Mutations in a minibinder against a cyanobacterial circadian clock protein

The target is a circadian clock protein from Cyanophyceae.

Target sequence: MFAMKSTYSLKLYIASNTVNSQLAMNTLTEICHEDLNDDCHIEIIDILDNFEKAETEKIVAIPTLLLQSAYSSQKRLVGNLSNREQVLQEIKMLQKNAVYN

Starting minibinder: PSEEEKERLRRNLRRAVDEIIRIAREEGVEELEEKLEREADEIAEEFGVSAFMLLLRAAIYVAMVRGGEQEKITDERINEMVERFVEQKMAQLQ

Modelled complex:
Amino acid sequence: MFAMKSTYSLKLYIASNTVNSQLAMNTLTEICHEDLNDDCHIEIIDILDNFEKAETEKIVAIPTLLLQSAYSSQKRLVGNLSNREQVLQEIKMLQKNAVYN
Amino acid sequence: PSEEEKERLRRNLRRAVDEIIRIAREEGVEELEEKLEREADEIAEEFGVSAFMLLLRAAIYVAMVRGGEQEKITDERINEMVERFVEQKMAQLQ
């Protein structure tokens, strides 16, 4: 069942004891289920246990979402992802044009 | 990495975290963010830490304040987080 490659890779960097991290996780789960037909791979990365990974990715805001599709370069969204429509728009833009800034 | 280098990093990071907290309490988290956007390299150099480490610590603190969790930021918690970073950084250098 989980051998299928997902169209969207969603990596969420959090600090586990923050409310904004929980809000971001909730928004992301809702979008994946409601708007992406569960065609997404969500990875939750707690920076308190992953300082080296956070440094490699230059994570300097919490939470930070790293978005990628099979055909795009990586994009970053910062904050608790409270503007659901903006987040969804950014995810869908990964499919239109791989140019990304 | 010597025990002296480890202790210097621990001390420097603790001082940097205390300054972040002071700015946020006296001027607000928005002012802290603006100041770091302009001056992170200068502040990091003053405290002997990397700009990345300074920014990450500020981001954690800001996230906790915005979530209404600032009372959970105790001296013991700060020391714990500082020690975890120091140990991971020293292991990375080996």

All structures and binding outcomes described here are computational predictions, and none comes from an experiment.

1. The first candidate carries F52L. In the starting design, which serves as the current lead, F52 of the binder's third helix rests against the target's A54, E55, K58 and V60. Once this variant is adopted, the binder is predicted to bind more loosely. It cannot be placed reliably on the target and is set aside. Leucine remains hydrophobic but lacks a flat ring, which may fit this shallow-contact role better.

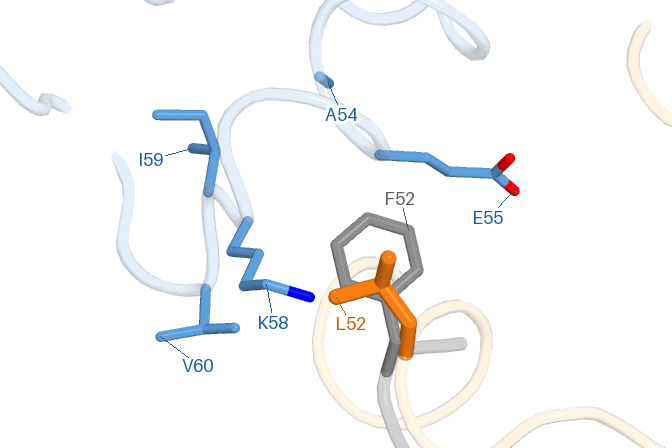
F52L beside the target's A54, E55, K58 and V60, with the old side chain in gray, the new one in orange and target residues in blue. Only one of the repeated predictions is pictured each time, with dashes for its possible hydrogen bonds; some don't hold up in repeat predictions, and the text doesn't count them.

2. A59N/E69K changes two contact residues. A59, in helix 3, touches the target's A61, while the loop residue E69 lies against the target's V19 and hydrogen-bonds to its backbone. The pair leaves the design a weaker predicted binder, with an uncertain pose, and is dropped. Asparagine may crowd the site, or the charge reversal may disrupt the loop contact; the effects cannot be separated.

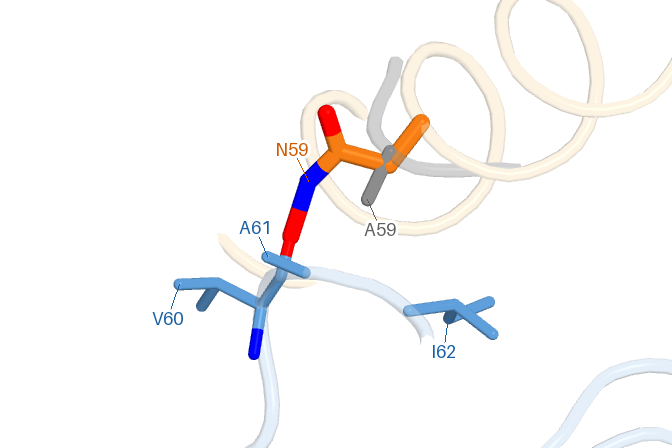
A59N with the target's V60, A61 and I62.

3. K89E reverses a charge in helix 4, where the lysine only grazes the target's E55. After this mutation, the predicted affinity is lower. No dependable pose emerges, and the lead is unchanged. A glutamate near E55 could repel it, since charges interact even without close contact.

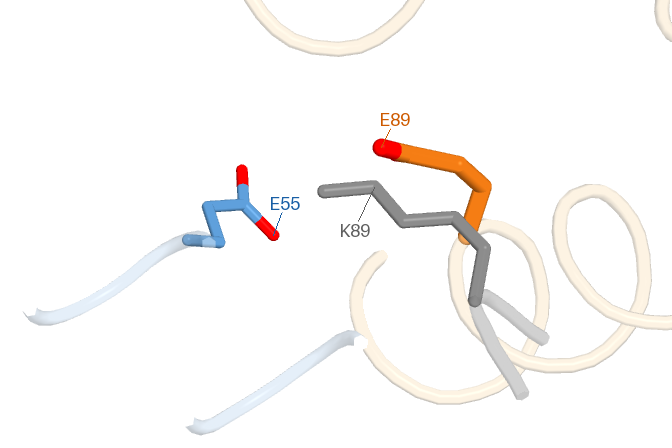
K89E near the target's E55, with the variant superimposed on the earlier pose.

4. G67P/E69W alters the end of helix 3 and the following loop. G67 brushes the target's V19, the same residue that E69 engages. With this variant, the binder is expected to hold the target more loosely. Its placement is unresolved, and both mutations are discarded. Proline may distort the helix end, and tryptophan replaces a flexible acid with a bulky ring, so either could be responsible.

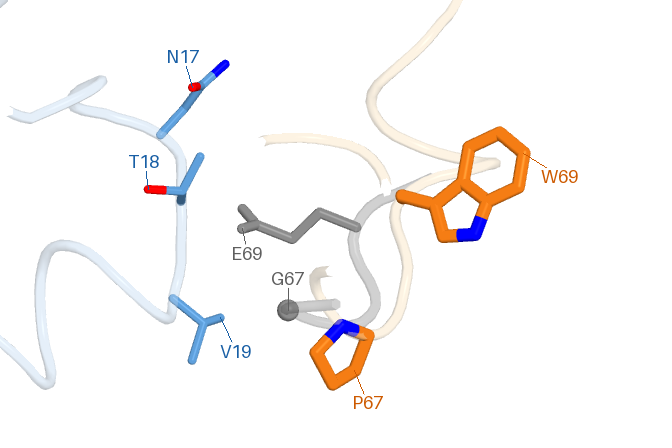
G67P/E69W near the target's N17, T18 and V19, overlaid on the earlier pose.

5. A59V puts a branched side chain where the binder's alanine meets the target's A61. The mutation leaves a weaker binder in the model, without a trustworthy pose, and is not kept. The likely cause is limited room between helix 3 and the target, although valine is also less suited to helices than alanine.

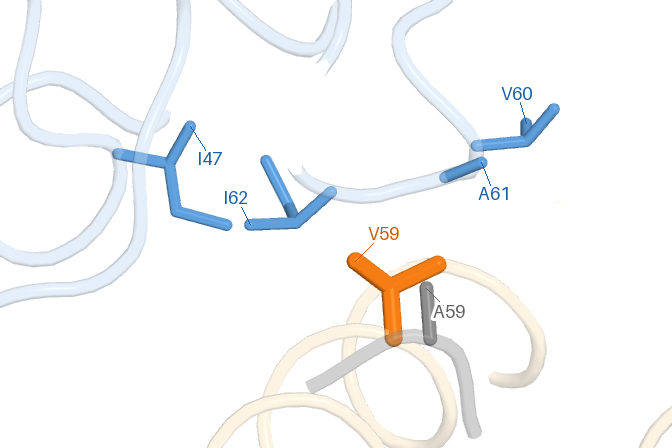
A59V among the target's I47, V60, A61 and I62.

6. A59F replaces the same methyl group, facing the target's A61, with an aromatic side chain. After A59F, the computed affinity is lower. The binding arrangement is again uncertain, and alanine stays. Together with the valine result, this suggests that the site has no spare cavity for extra hydrophobic bulk.

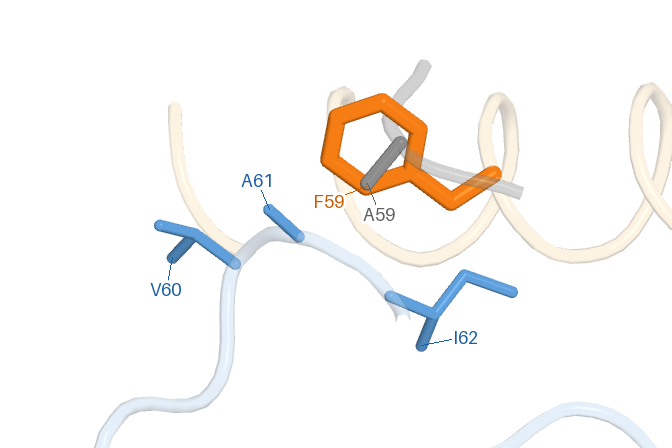
A59F alongside the target's V60, A61 and I62.

7. E80D shortens an acidic side chain in helix 4 that has no lasting contact with the target. Once it is adopted, the binder is predicted to bind more tightly, and this candidate becomes the current lead. D80 also stays clear of the target. Elsewhere, the binder's I60 moves from the target's I47 to A15, and its Q92 meets the target's E52. A small adjustment of the helices is possible, but the contacts do not explain how E80D would cause it.

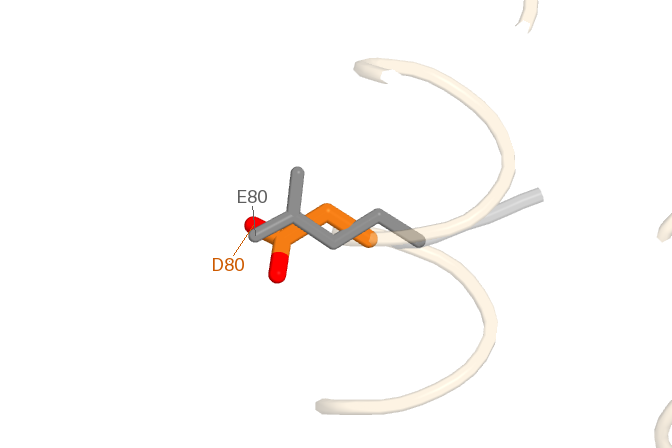
E80D, with no target residue near enough to be shown.

8. F52H/M53Q/I60L changes helix 3. In the current lead, F52 touches the target's A54, E55 and V60, M53 touches its F51, and I60 its A15. The combination leaves a stronger predicted binder and is carried forward. The pose shifts: H52 lies against the target's K58, Q53 is disengaged, and L60 settles against the target's I47, F51 and I62. The binder's L56 gains the target's A54 and I59, and R57 forms a salt bridge with its E55, while E69 loses T18 and V19. Leucine may fit the hydrophobic patch better, and histidine preserves a ring, but no single mutation can be credited.

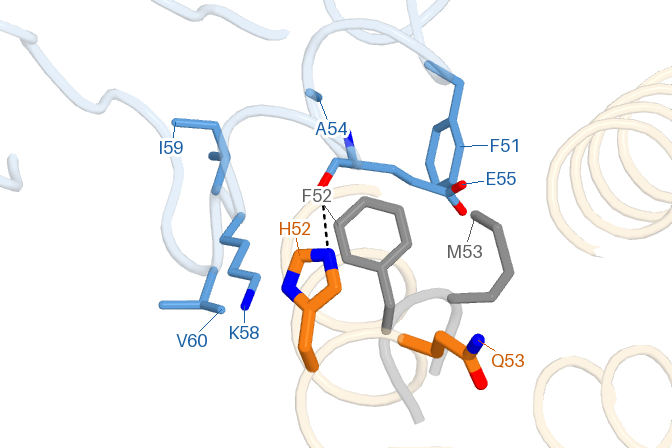
F52H and M53Q with the target's F51, A54, E55, K58 and V60.

9. R22E/R57L/I73L spans helix 1, helix 3 and the loop. R22 is away from the interface, R57 touches the target's F51 and pairs with its E55, and I73 just reaches its L48. After these mutations, the predicted affinity is about the same, so the lead stays. None of the new residues holds a contact. The binder's M64 and K72 lose the target's S16, and L56 loses its I59. Meanwhile H52 and Q88 gain hydrogen bonds to the target backbone at I59 and F51, respectively, and F85 meets F51. These gains may offset the losses, and the R57 salt bridge appears dispensable here.

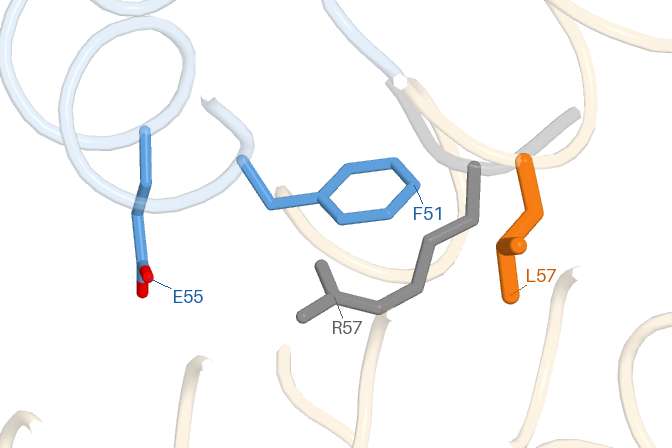
R57L next to the target's F51 and E55.

10. L56Y/F85L exchanges hydrophobic residues in helices 3 and 4. L56 is surrounded by the target's I47, F51, A54, E55 and I59, and F85 touches its E55. With this variant, the binder is predicted to bind far more loosely. No convincing complex is obtained, and the pair is rejected. Tyrosine is plausibly too large and polar for the enclosed site of L56, though losing the F85 ring may contribute.

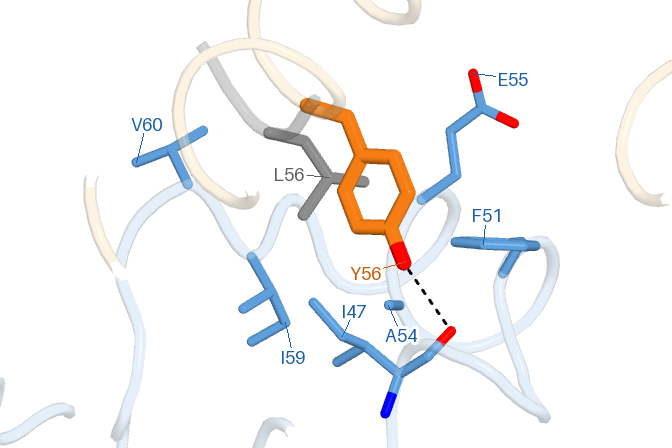
L56Y amid the target's I47, F51, A54, E55 and I59.

11. A59S adds a hydroxyl to the alanine, which now touches the target's A61 and I62. The mutation leaves a weaker predicted binder and is not retained. S59 stays against I62 and hydrogen-bonds to its backbone, but loses A61. The binder's H52 also bonds to the backbone of the target's I59, and L60 reaches its A15. The new bonds may not repay the cost of removing water from a hydroxyl in a tight, nonpolar site.

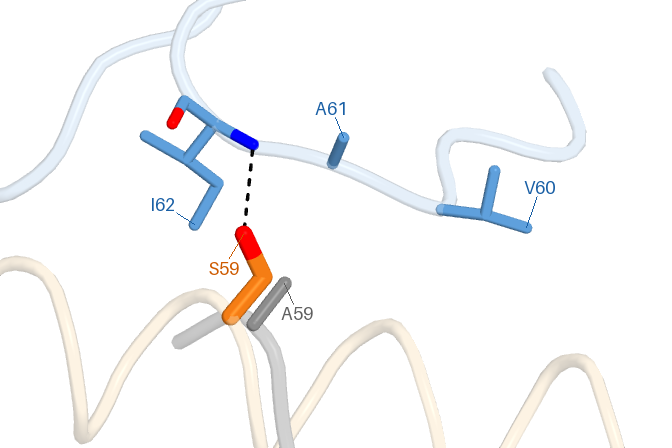
A59S facing the target's V60, A61 and I62.

12. R77N shortens a helix 4 residue that lies against the target's L48, hydrogen-bonds to its backbone and forms a salt bridge with its D49. After R77N, the computed affinity is much lower. The pose becomes doubtful, and arginine is kept. Asparagine has neither the charge to pair with D49 nor, probably, the reach to maintain the L48 contacts.

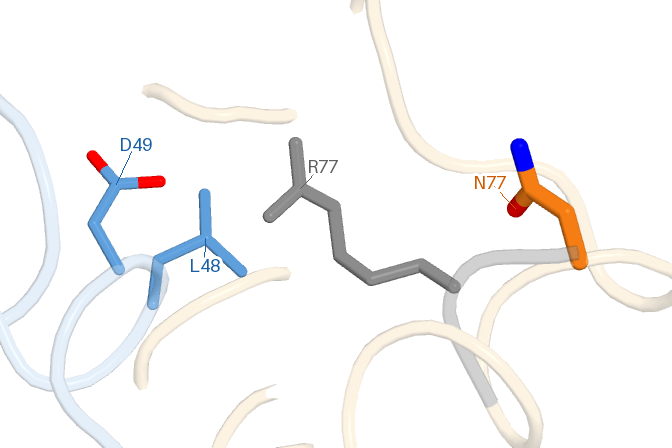
R77N near the target's L48 and D49, with the variant placed in the earlier pose.

13. R38E/A58L/V82I changes helices 2, 3 and 4 at positions that do not regularly touch the target. Once this variant is adopted, the binder is expected to bind far more loosely. It has no credible pose and is abandoned. Direct contacts offer no explanation; the added bulk or reversed charge may disturb the binder's own fold.

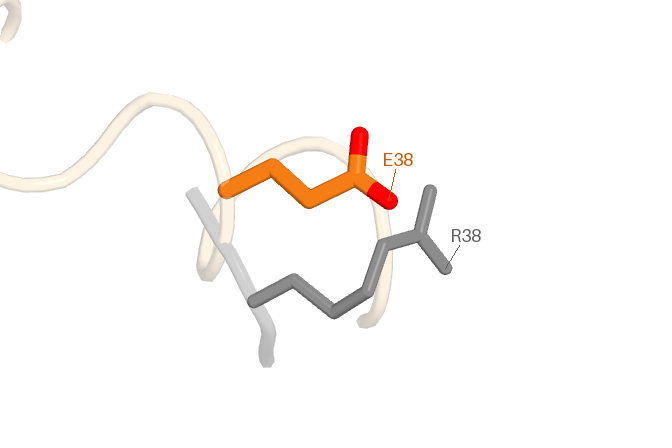
R38E, overlaid on the earlier pose, with no target residue in range.

14. L60K/K72G affects helix 3 and the loop. L60 sits against the target's I47, F51 and I62, while K72 hydrogen-bonds to its S16 and touches its L48. The pair leaves a much weaker predicted binder, with no well-defined placement, and the lead stands. Burying a charge in the hydrophobic patch is probably costly, but glycine also removes the K72 side chain and may loosen the loop.

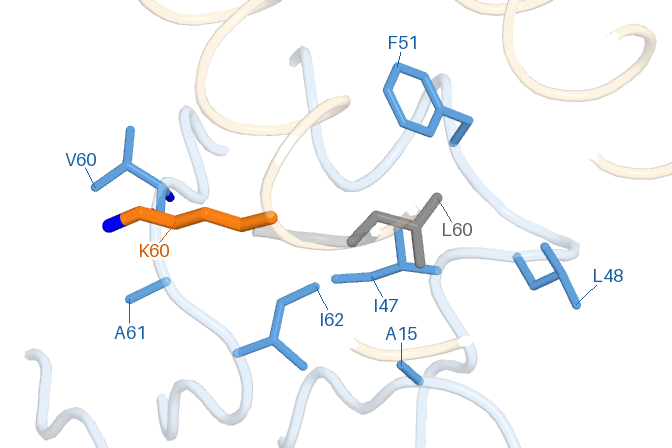
L60K among the target's I47, L48, F51 and I62, superimposed on the earlier pose.

15. I23V/V82I removes a methyl group in helix 1 and adds one in helix 4, at positions outside the interface. After these mutations, the predicted affinity is higher, and the candidate becomes the current lead. Neither new residue engages the target, but the binder's M81 now reaches the target's L48. Altered internal packing may position helix 4 more favorably. Since V82I is accepted here, R38E and A58L are the likelier sources of the loss in candidate 13.

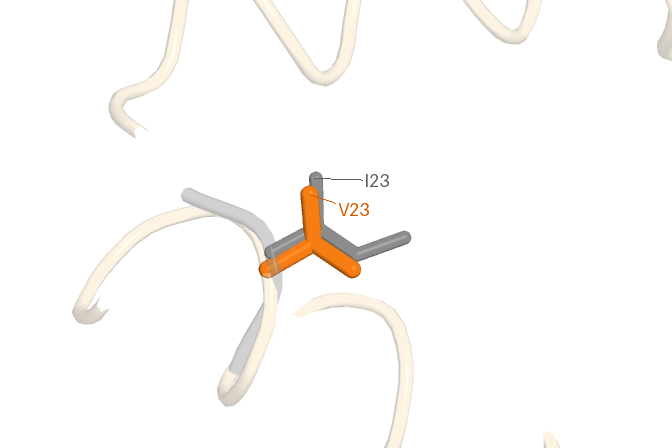
I23V, with no target residue close enough to appear.

16. L60E/E69I/M81V changes three contact positions. L60 touches the target's I47, L48, F51 and I62, E69 hydrogen-bonds to its S16, and M81 rests on its L48 and F51. With this variant, the binder is predicted to bind far more loosely. The complex cannot be modelled with confidence, and the mutations are dropped. As in candidate 14, a charge faces the hydrophobic patch, though the loss of E69's hydrogen bonding and M81's length could also matter.

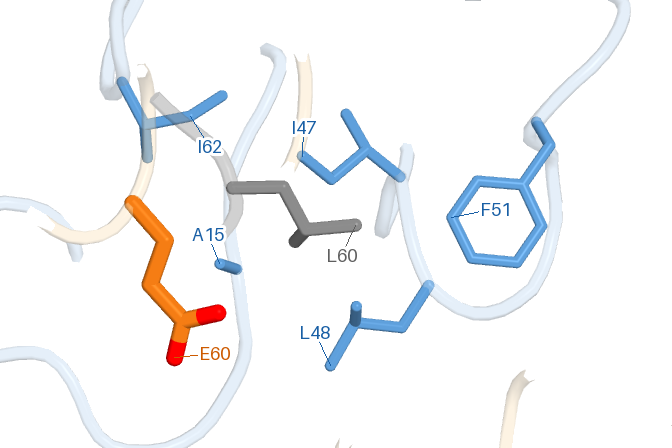
L60E facing the target's I47, L48, F51 and I62.

17. A63D places an acid late in helix 3, where alanine touches the target's I62. The mutation leaves a stronger predicted binder and is kept. D63 retains I62, rests against the target's T18 and hydrogen-bonds to T18 and N20, with a backbone hydrogen bond to N20 as well. The binder's H52 trades the target's K58 for A54, and Q88 meets its D49. Aspartate probably succeeds because this edge of the hydrophobic patch offers polar partners within reach of a short side chain.

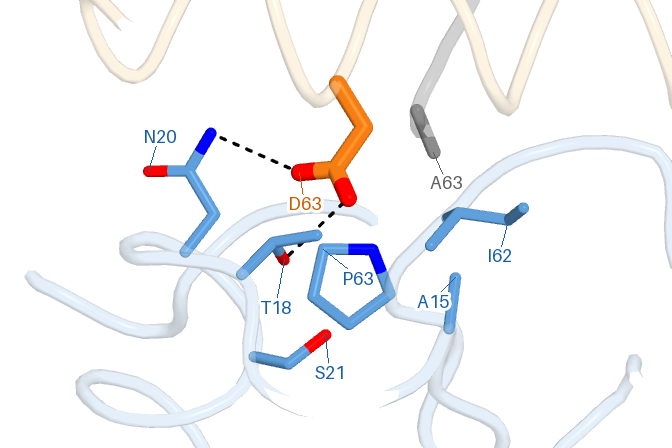
A63D with the target's T18, N20, S21 and I62.

The best design overall is candidate 17, which carries I23V/F52H/M53Q/I60L/A63D/E80D/V82I. It is predicted to bind far better than the starting design, through a confidently modelled interface.

Final sequence: PSEEEKERLRRNLRRAVDEIIRVAREEGVEELEEKLEREADEIAEEFGVSAHQLLLRAALYVDMVRGGEQEKITDERINDMIERFVEQKMAQLQ

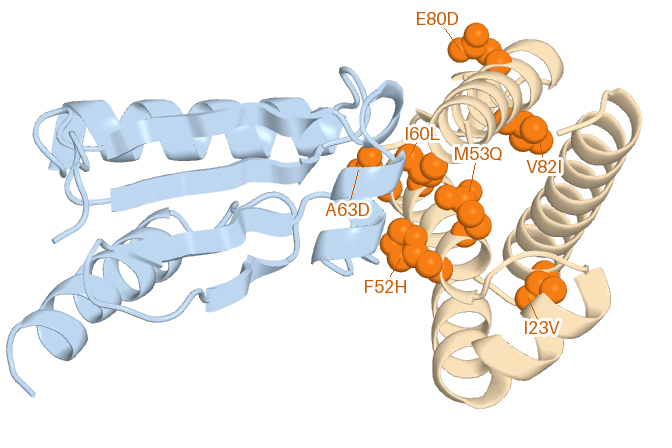
The final complex, with the target in pale blue, the binder in pale orange and the side chains that differ from the start as orange spheres.

The predictions favor a binder whose third helix covers the target's hydrophobic residues with closely fitted side chains. Binder L56 and L60 share the patch formed by I47, L48, F51 and I62, and L55 covers V60. Position 59, against the target's A61 and I62, favors alanine over every replacement tried. Position 52 appears to suit a ring, and its histidine also bonds to the backbone of the target's I59.

Around this center, the predictions favor polar groups with specific partners. Binder D63 engages the target's T18 and N20, and E69 reaches the backbone of V19. On helix 4, M81 and F85 meet the target's L48 and F51, R84 pairs with D49, and Q88 bonds to the nearby backbone. Arginine is also worth keeping at 77, although it is not among the final model's contacts.

The changes to avoid are added bulk or polarity at 59, a short neutral residue at 77 and an acid at 89. Charge at 60, tyrosine at 56 and replacement of E69 are also suspect, though each is tested only alongside other mutations. Positions outside the interface deserve equal care, since predicted binding rises with some conservative mutations there and falls sharply with a more drastic set.